A glutamate on a helix of 7,8-dihydroneopterin aldolase from Acidihalobacter sits in the middle of the site we are looking at, and side chains from all three CDRs of our nanobody converge on it. All the structures and binding outcomes here are computational predictions, not measurements.

Here is the target: MDTVFIRGLRVETRIGVYSWERRIRQILRVDVELASDNARAATSEDIADTVNYAEVADRLHALGVAQDWTLVESYAERAAATILDEFDTPWVRIAVTKEVRLPQRTEVGVVIERGRHPGASA

And here is the starting nanobody, a VHH of 113 residues: DVQLQASGGGSVQAGGSLRLSCVASQNIWKLSVLGWYRQVPGSQRERVALIRSDRPKYAGSVEGRFTISRDNAKNSIYLQMNNLKPEDSAVYYCRASGAEAYWGQGTQVTVSS

Structure prediction before any mutation:
């Protein structure tokens, strides 16, 4: 099964364990991979046969601004569930990255995979 | 908080038709994705049809036979099911989502051969 991806999606949100963190707007970097039947879409040339990258990006941005978040893990879980429920894909991998203030500009975050990975069964 | 009430299920002979309805407690135009899902006991819930920005999308197994629609004035989502087959038998659930997802209680559809 082929994959499609979105890399470097900027998601504006209010996130953090402490209330002061949630009073400021922060930017998360979101990277997404999803399984797709690219061969079927290429043959039919019908956008309904493929995942629309812009719709996924808009949906993930909307999730980020729709509520305050405490944990990046919670955002990642909601995003993965939303993609699996609302887009034509059996599998998603999502990475949510937050830049922390460290001397070397360290990035921290989570990577999750949800759904059935179609490549292993073939 | 949005409450969804699904109805319109029942028993029908193969080749028949049913129309499912789902009434929301609030304006559905505020919810970005509306859809119908189905589940048989022991299986995963599967997506049947959805609307995103007034664009319907269907599972391949029902394309050409099922039609999803919405009526914002009635806060309702519909699923017209034509040429029903025994493998369409399931509990059908409506779903509406924005920041959170809301599910109806389900309505049983049974198609006999």
């Amino acid at each position: 099964m082929d994959t499609v991806f979105i890399r470097g999606l900027r998601v504006e949100t209010r996130i953090g364990v402490y209330s002061w963190e949630r009073r400021i707007r922060q930017i998360l970097r979101v990277d997404v991979e999803l399984a797709s039947d690219n061969a079927r879409a290429a043959t039919s040339e019908d956008i309904a046969d493929t995942v629309n990258y812009a719709e996924v990006a808009d949906r993930l941005h909307a999730l980020g601004v729709a509520q305050d978040w405490t944990l990046v893990e919670s955002y990642a879980e909601r995003a993965a569930a939303t993609i699996l429920d609302e887009f034509d894909t059996p599998w998603v991998r999502i990475a949510v990255t937050k830049e922390v203030r460290l001397p070397q500009r360290t990035e921290v975050g989570v990577v999750i995979e949800r759904g059935r990975h179609p490549g292993a069964s073939a | 908080d949005v409450q969804l009430q699904a109805s319109g299920g029942g028993s029908v002979q193969a080749g028949g038709s049913l129309r499912l309805s789902c009434v929301a407690s609030q304006n559905i135009w505020k919810l970005s994705v509306l859809g119908w899902y189905r589940q048989v006991p022991g299986s995963q819930r599967e997506r049947v049809a959805l609307i995103r920005s007034d664009r319907p999308k269907y599972a391949g197994s029902v394309e050409g036979r099922f039609t999803i629609s919405r009526d914002n004035a009635k806060n309702s989502i519909y699923l017209q099911m034509n040429n029903l087959k025994p493998e369409d038998s399931a509990v059908y659930y409506c779903r509406a989502s924005g920041a959170e997802a809301y599910w109806g209680q389900g309505t049983q559809v049974t198609v006999s051969s």

Numbering runs sequentially along each chain, with no antibody scheme. That glutamate is the target's E86. The target's E55, D85 and D88 add more negative charge, while R59 and R78 are positive. The nanobody surrounds E86 with V33, L50, R52, R95 and S97, and its framework residues Y37 and R47 hydrogen-bond to the nearby target backbone. Each step mutates the best design so far, which we call the template, and is judged against it.

We begin with G98D in CDR3, and the modelled interface improves. Like the glycine, the aspartate hydrogen-bonds through its backbone to the target's R59. Elsewhere, the binder's R47 gains packing on F87 and its A99 on Q67, while R52 loses a salt bridge to E55. An acid near R59 may be electrostatically welcome, or may steady the loop, but it makes no salt bridge itself. G98D enters the template.

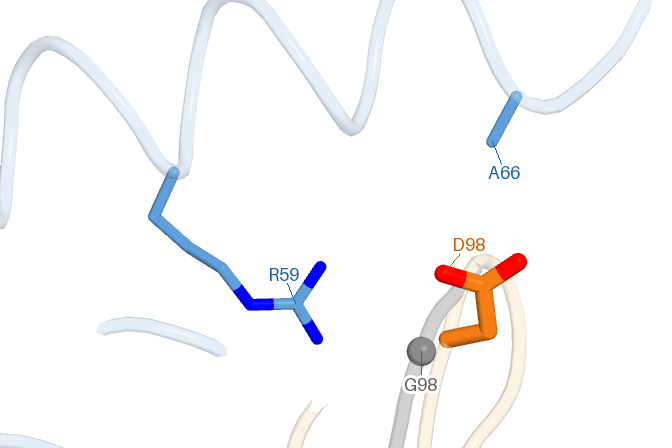
G98D beside the target's R59 and A66, with the old side chain gray, the new one orange and target residues blue. Each close-up shows one of several predicted models, with close polar atoms joined by dashes; a bond that most other predictions lack is treated as absent in the text.

Next door in CDR3 comes S97P, and the modelled interface deteriorates sharply. The serine hydrogen-bonds to both R59 and E86 of the target, whereas the proline variant cannot be placed with confidence. Proline has no hydroxyl or backbone NH and constrains the loop, any of which could matter.

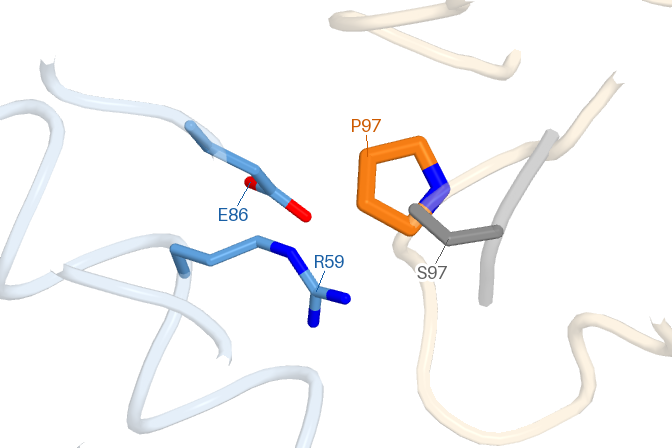
S97P with the target's R59 and E86.

With K57L in CDR2, the modelled interface deteriorates badly. The lysine forms a salt bridge with the target's E55, and leucine makes no lasting contact. The binder's R52 picks up a bridge to E55 and is no longer close to the like-charged R59, but this apparently cannot make up for the missing lysine.

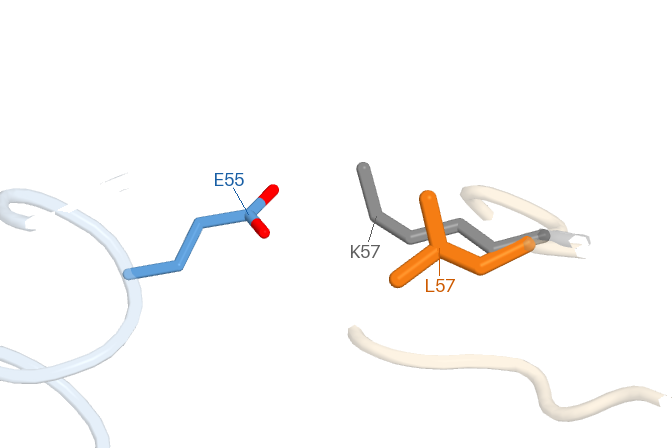
K57L with the target's E55.

Now we pair R55L in CDR2 with R95H in CDR3, and the modelled interface deteriorates steeply. In the template, the binder's R55 bridges to the target's E55, while R95 packs against D85 and E86 and forms salt bridges with both. The variant has no reliable pose. Removing positive charge opposite these acids is a plausible cause, though we cannot divide the blame between the mutations.

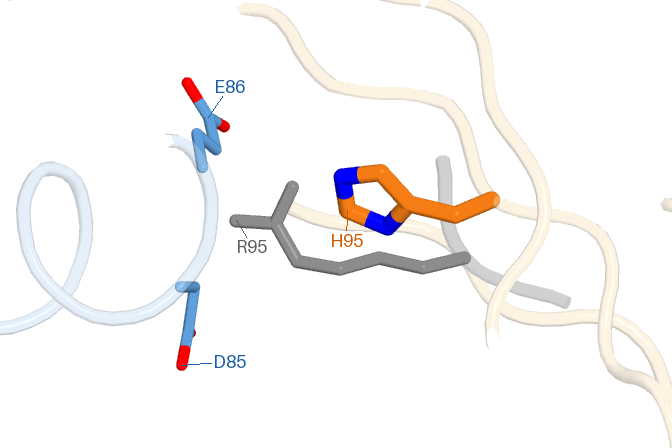
R95H, one of the two mutations, with the target's D85 and E86.

Back in CDR3, S97N makes the modelled interface deteriorate severely. Serine's hydrogen bonds to the target's R59 and E86 give way to an uncertain placement of the whole nanobody. Asparagine can hydrogen-bond too, so polarity alone seems insufficient, and serine's size and geometry probably matter. We keep the serine.

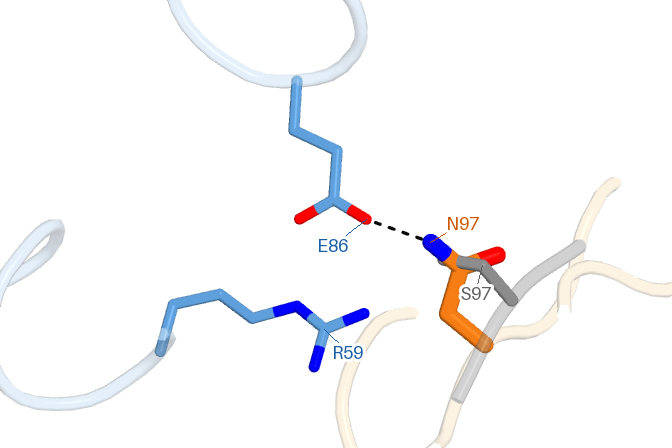
S97N with the target's R59 and E86.

The next step is L50T in CDR2, where the modelled interface deteriorates by a wide margin. Leucine packs against the target's E86, and with threonine no convincing arrangement emerges. Remember that a glutamate has a hydrocarbon stem as well as a charged tip. A shorter, more polar residue may fail to cover it.

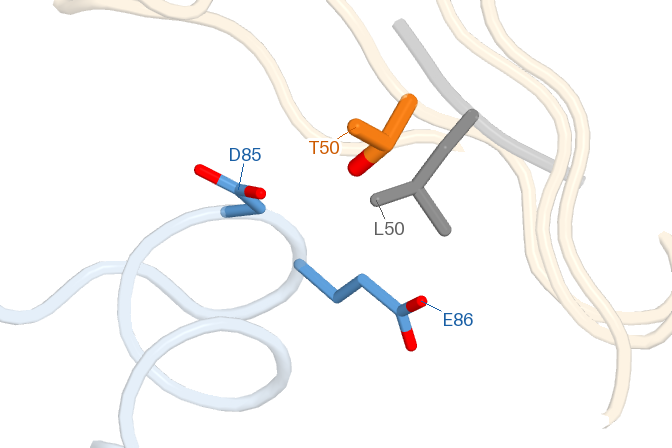
L50T with the target's D85 and E86.

Take A99L in CDR3: the modelled interface deteriorates greatly. The alanine packs on the target's Q67 and hydrogen-bonds through its backbone to R78, but the leucine variant finds no dependable pose. Perhaps there is room for little more than a methyl group when the backbone lies this close to the target.

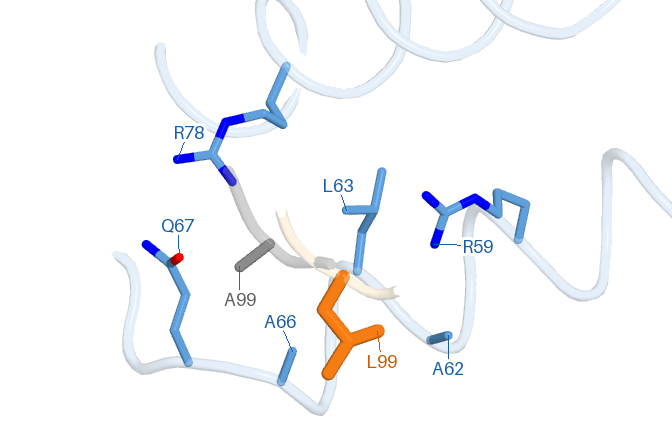
A99L among the target's R59, A62, L63, A66, Q67 and R78.

Under R52I in CDR2, the modelled interface again deteriorates sharply. Although the arginine lies near the target's positive R59, it forms a salt bridge with E86, hydrogen-bonds to that residue's backbone and packs on F87. With isoleucine, the model cannot settle on a complex. Isoleucine could supply some packing, but neither of the polar interactions.

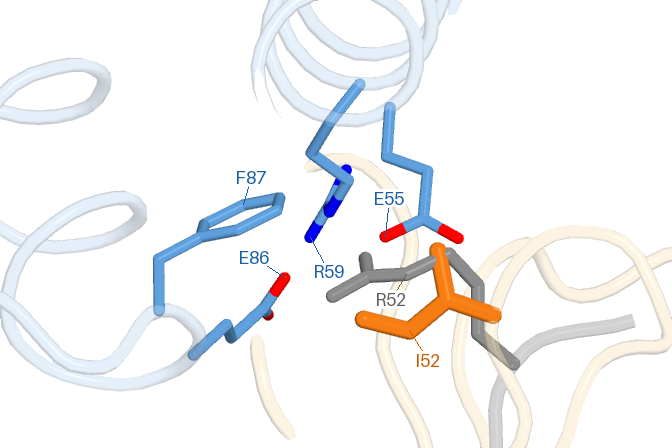
R52I with the target's E55, R59, E86 and F87.

We then combine V33L in CDR1 with R52K in CDR2, and the modelled interface deteriorates heavily. The valine packs on the target's R59 and E86, and the arginine engages E86 and F87, but the variant has no trustworthy pose. Leucine may crowd the site, or lysine may be a poor substitute despite its charge. This step cannot tell us which.

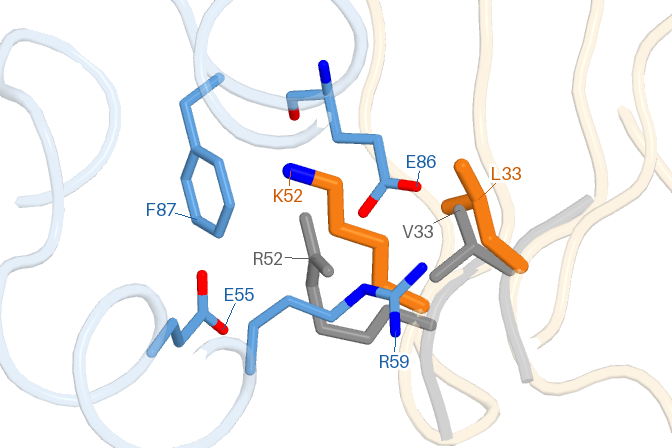
V33L and R52K laid onto the earlier design's pose, with the target's E55, R59, E86 and F87.

With A99T in CDR3, the modelled interface deteriorates. Threonine keeps the backbone hydrogen bond to the target's R78 but loses alanine's packing on Q67. The setback is milder than with leucine, which fits the idea of a tight space that takes added bulk poorly. Alanine stays.

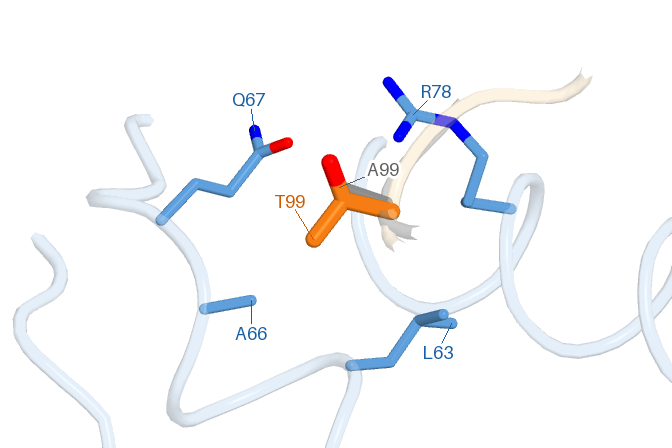
A99T with the target's L63, A66, Q67 and R78.

For R55K in CDR2, the modelled interface is essentially unchanged. The arginine's salt bridge to the target's E55 disappears, and lysine makes no persistent contact in its place. That bridge therefore looks dispensable, at least while the positive charge remains. The template stays as it is.

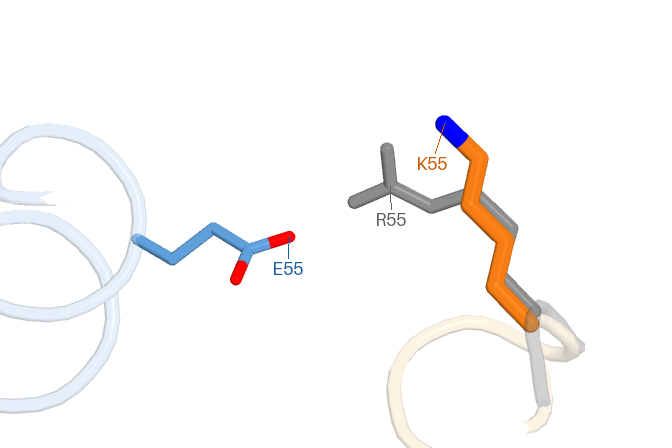
The binder's R55K with the target's E55.

Moving to CDR1, we make S32Y, and the modelled interface improves. Serine only grazes the target's R59, whereas tyrosine packs on both R59 and A62. A broad aromatic ring suits an arginine side chain and a small helix residue, which may explain the gain. Meanwhile the binder's R52 trades its salt bridge with E86 for one with E55 and is no longer close to R59, and R95 loses packing on D85. We carry S32Y forward.

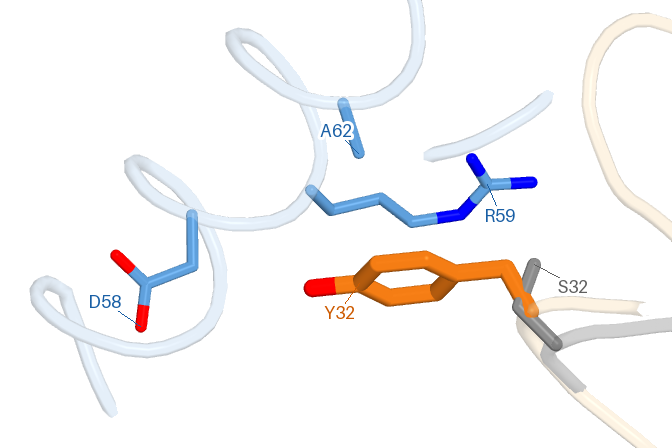
S32Y with the target's D58, R59 and A62.

Put Y32Q in CDR1 together with S97V in CDR3, and the modelled interface deteriorates drastically. The ring that packs on the target's R59 and A62 is gone, as is the serine that hydrogen-bonds to R59 and E86, and no credible pose remains. The result agrees with the other replacements of S97, but it does not isolate either mutation.

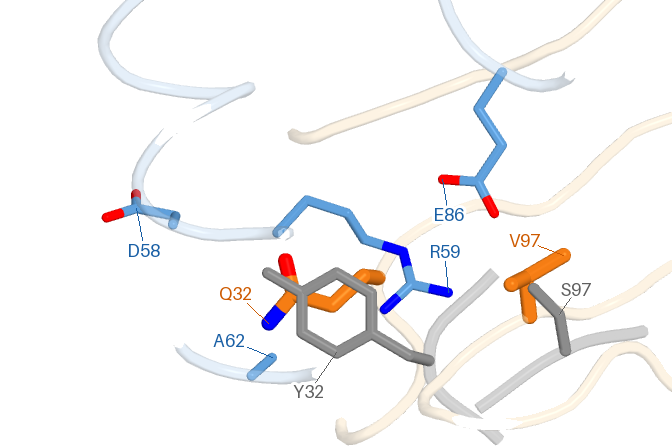
Y32Q and S97V with the target's D58, R59, A62 and E86.

K57L in CDR2 returns, now on the template carrying Y32, and the modelled interface deteriorates, though less than before. Lysine's salt bridge with the target's E55 is reduced to a glancing touch from leucine. Both backgrounds suggest that this position benefits from a positive charge.

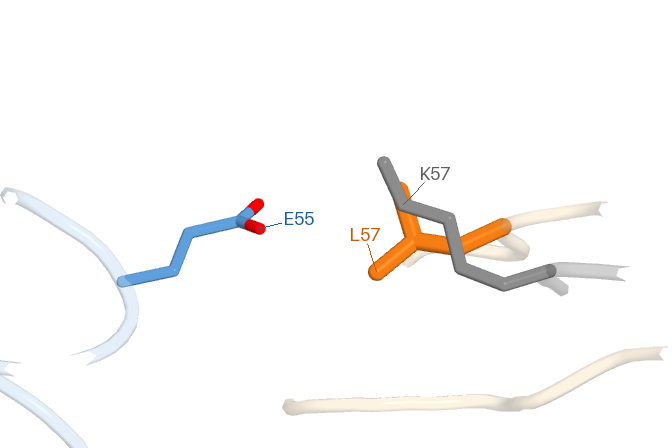
K57L on the Y32 template, with the target's E55.

When R52K in CDR2 is made alone, the modelled interface deteriorates. Here the arginine bridges to the target's E55, hydrogen-bonds to the backbone of E86 and packs on F87. Lysine holds none of these, and the binder's V33 also loses its packing on R59. Together with the isoleucine result, this suggests that arginine's flat guanidinium group, able to bond in several directions, matters beyond its charge.

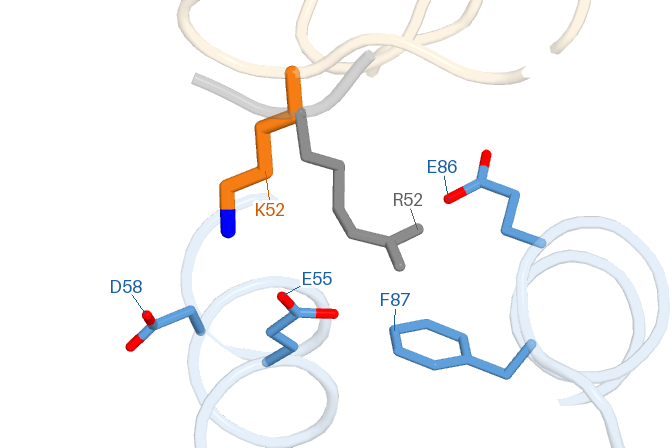
R52K with the target's E55, D58, E86 and F87.

Now R55K arrives with P56I, both in CDR2, and the modelled interface improves. In this template the binder's R55 has no stable contact, while the new lysine packs on the target's E55. Neither proline nor isoleucine at 56 makes steady contact. Replacing proline might let the loop adjust, but R55K was neutral only on an earlier template, so we cannot assign the credit. Both mutations join the template.

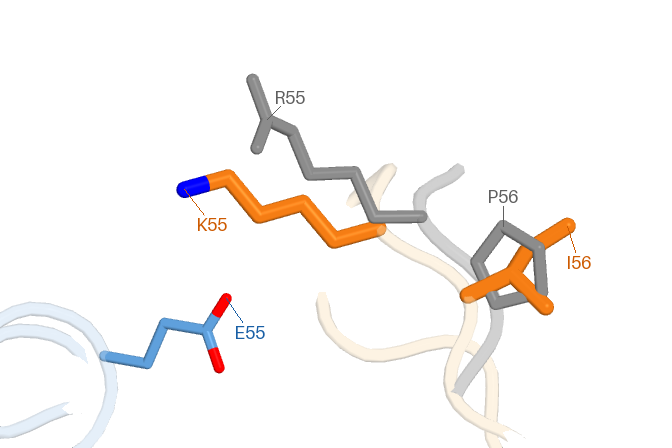
R55K and P56I with the target's E55.

With W29S in CDR1, the modelled interface holds roughly level. Neither the tryptophan nor the serine keeps contact with the target, which is probably why such a large change in size matters so little. We retain W29.

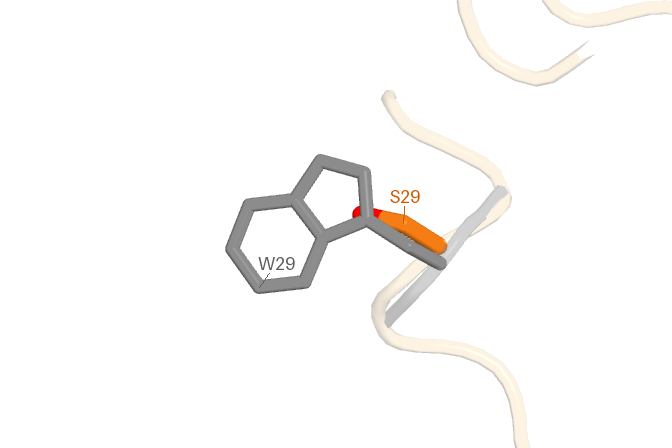
W29S, with no target residue near enough to be drawn.

That leaves the template carrying S32Y, R55K, P56I and G98D as our best design. Its modelled interface is greatly improved over the start, although the prediction is only moderately confident.

Here is its sequence: DVQLQASGGGSVQAGGSLRLSCVASQNIWKLYVLGWYRQVPGSQRERVALIRSDKIKYAGSVEGRFTISRDNAKNSIYLQMNNLKPEDSAVYYCRASDAEAYWGQGTQVTVSS

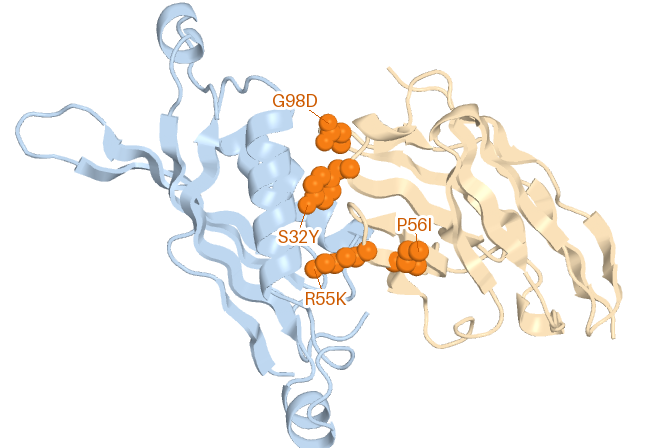
The final complex, with the target pale blue, the binder pale orange and the side chains that differ from the start as orange spheres.

So what does this target want? The predictions favor a binder that surrounds E86 with both packing and polar contacts: leucine at 50, a small hydroxyl-bearing serine at 97 that also reaches R59, and arginine at 52 against the E86 backbone and F87. The binder's V33 and R95 complete that surround, with R95 pairing with D85 and E86, though each was changed only alongside another mutation. Framework Y37 and R47 bond to the target backbone, and R47 also pairs with D88, but neither was varied.

Opposite the target's E55, the predictions favor positive charge, most clearly lysine at 57, with K55 and I56 supported as a pair. Along the helix bearing R59, they favor tyrosine at 32 and aspartate at 98, followed by a small alanine at 99 whose backbone reaches R78. They argue against enlarging A99, replacing S97, shortening L50, neutralizing K57 or exchanging R52, even for another positive residue.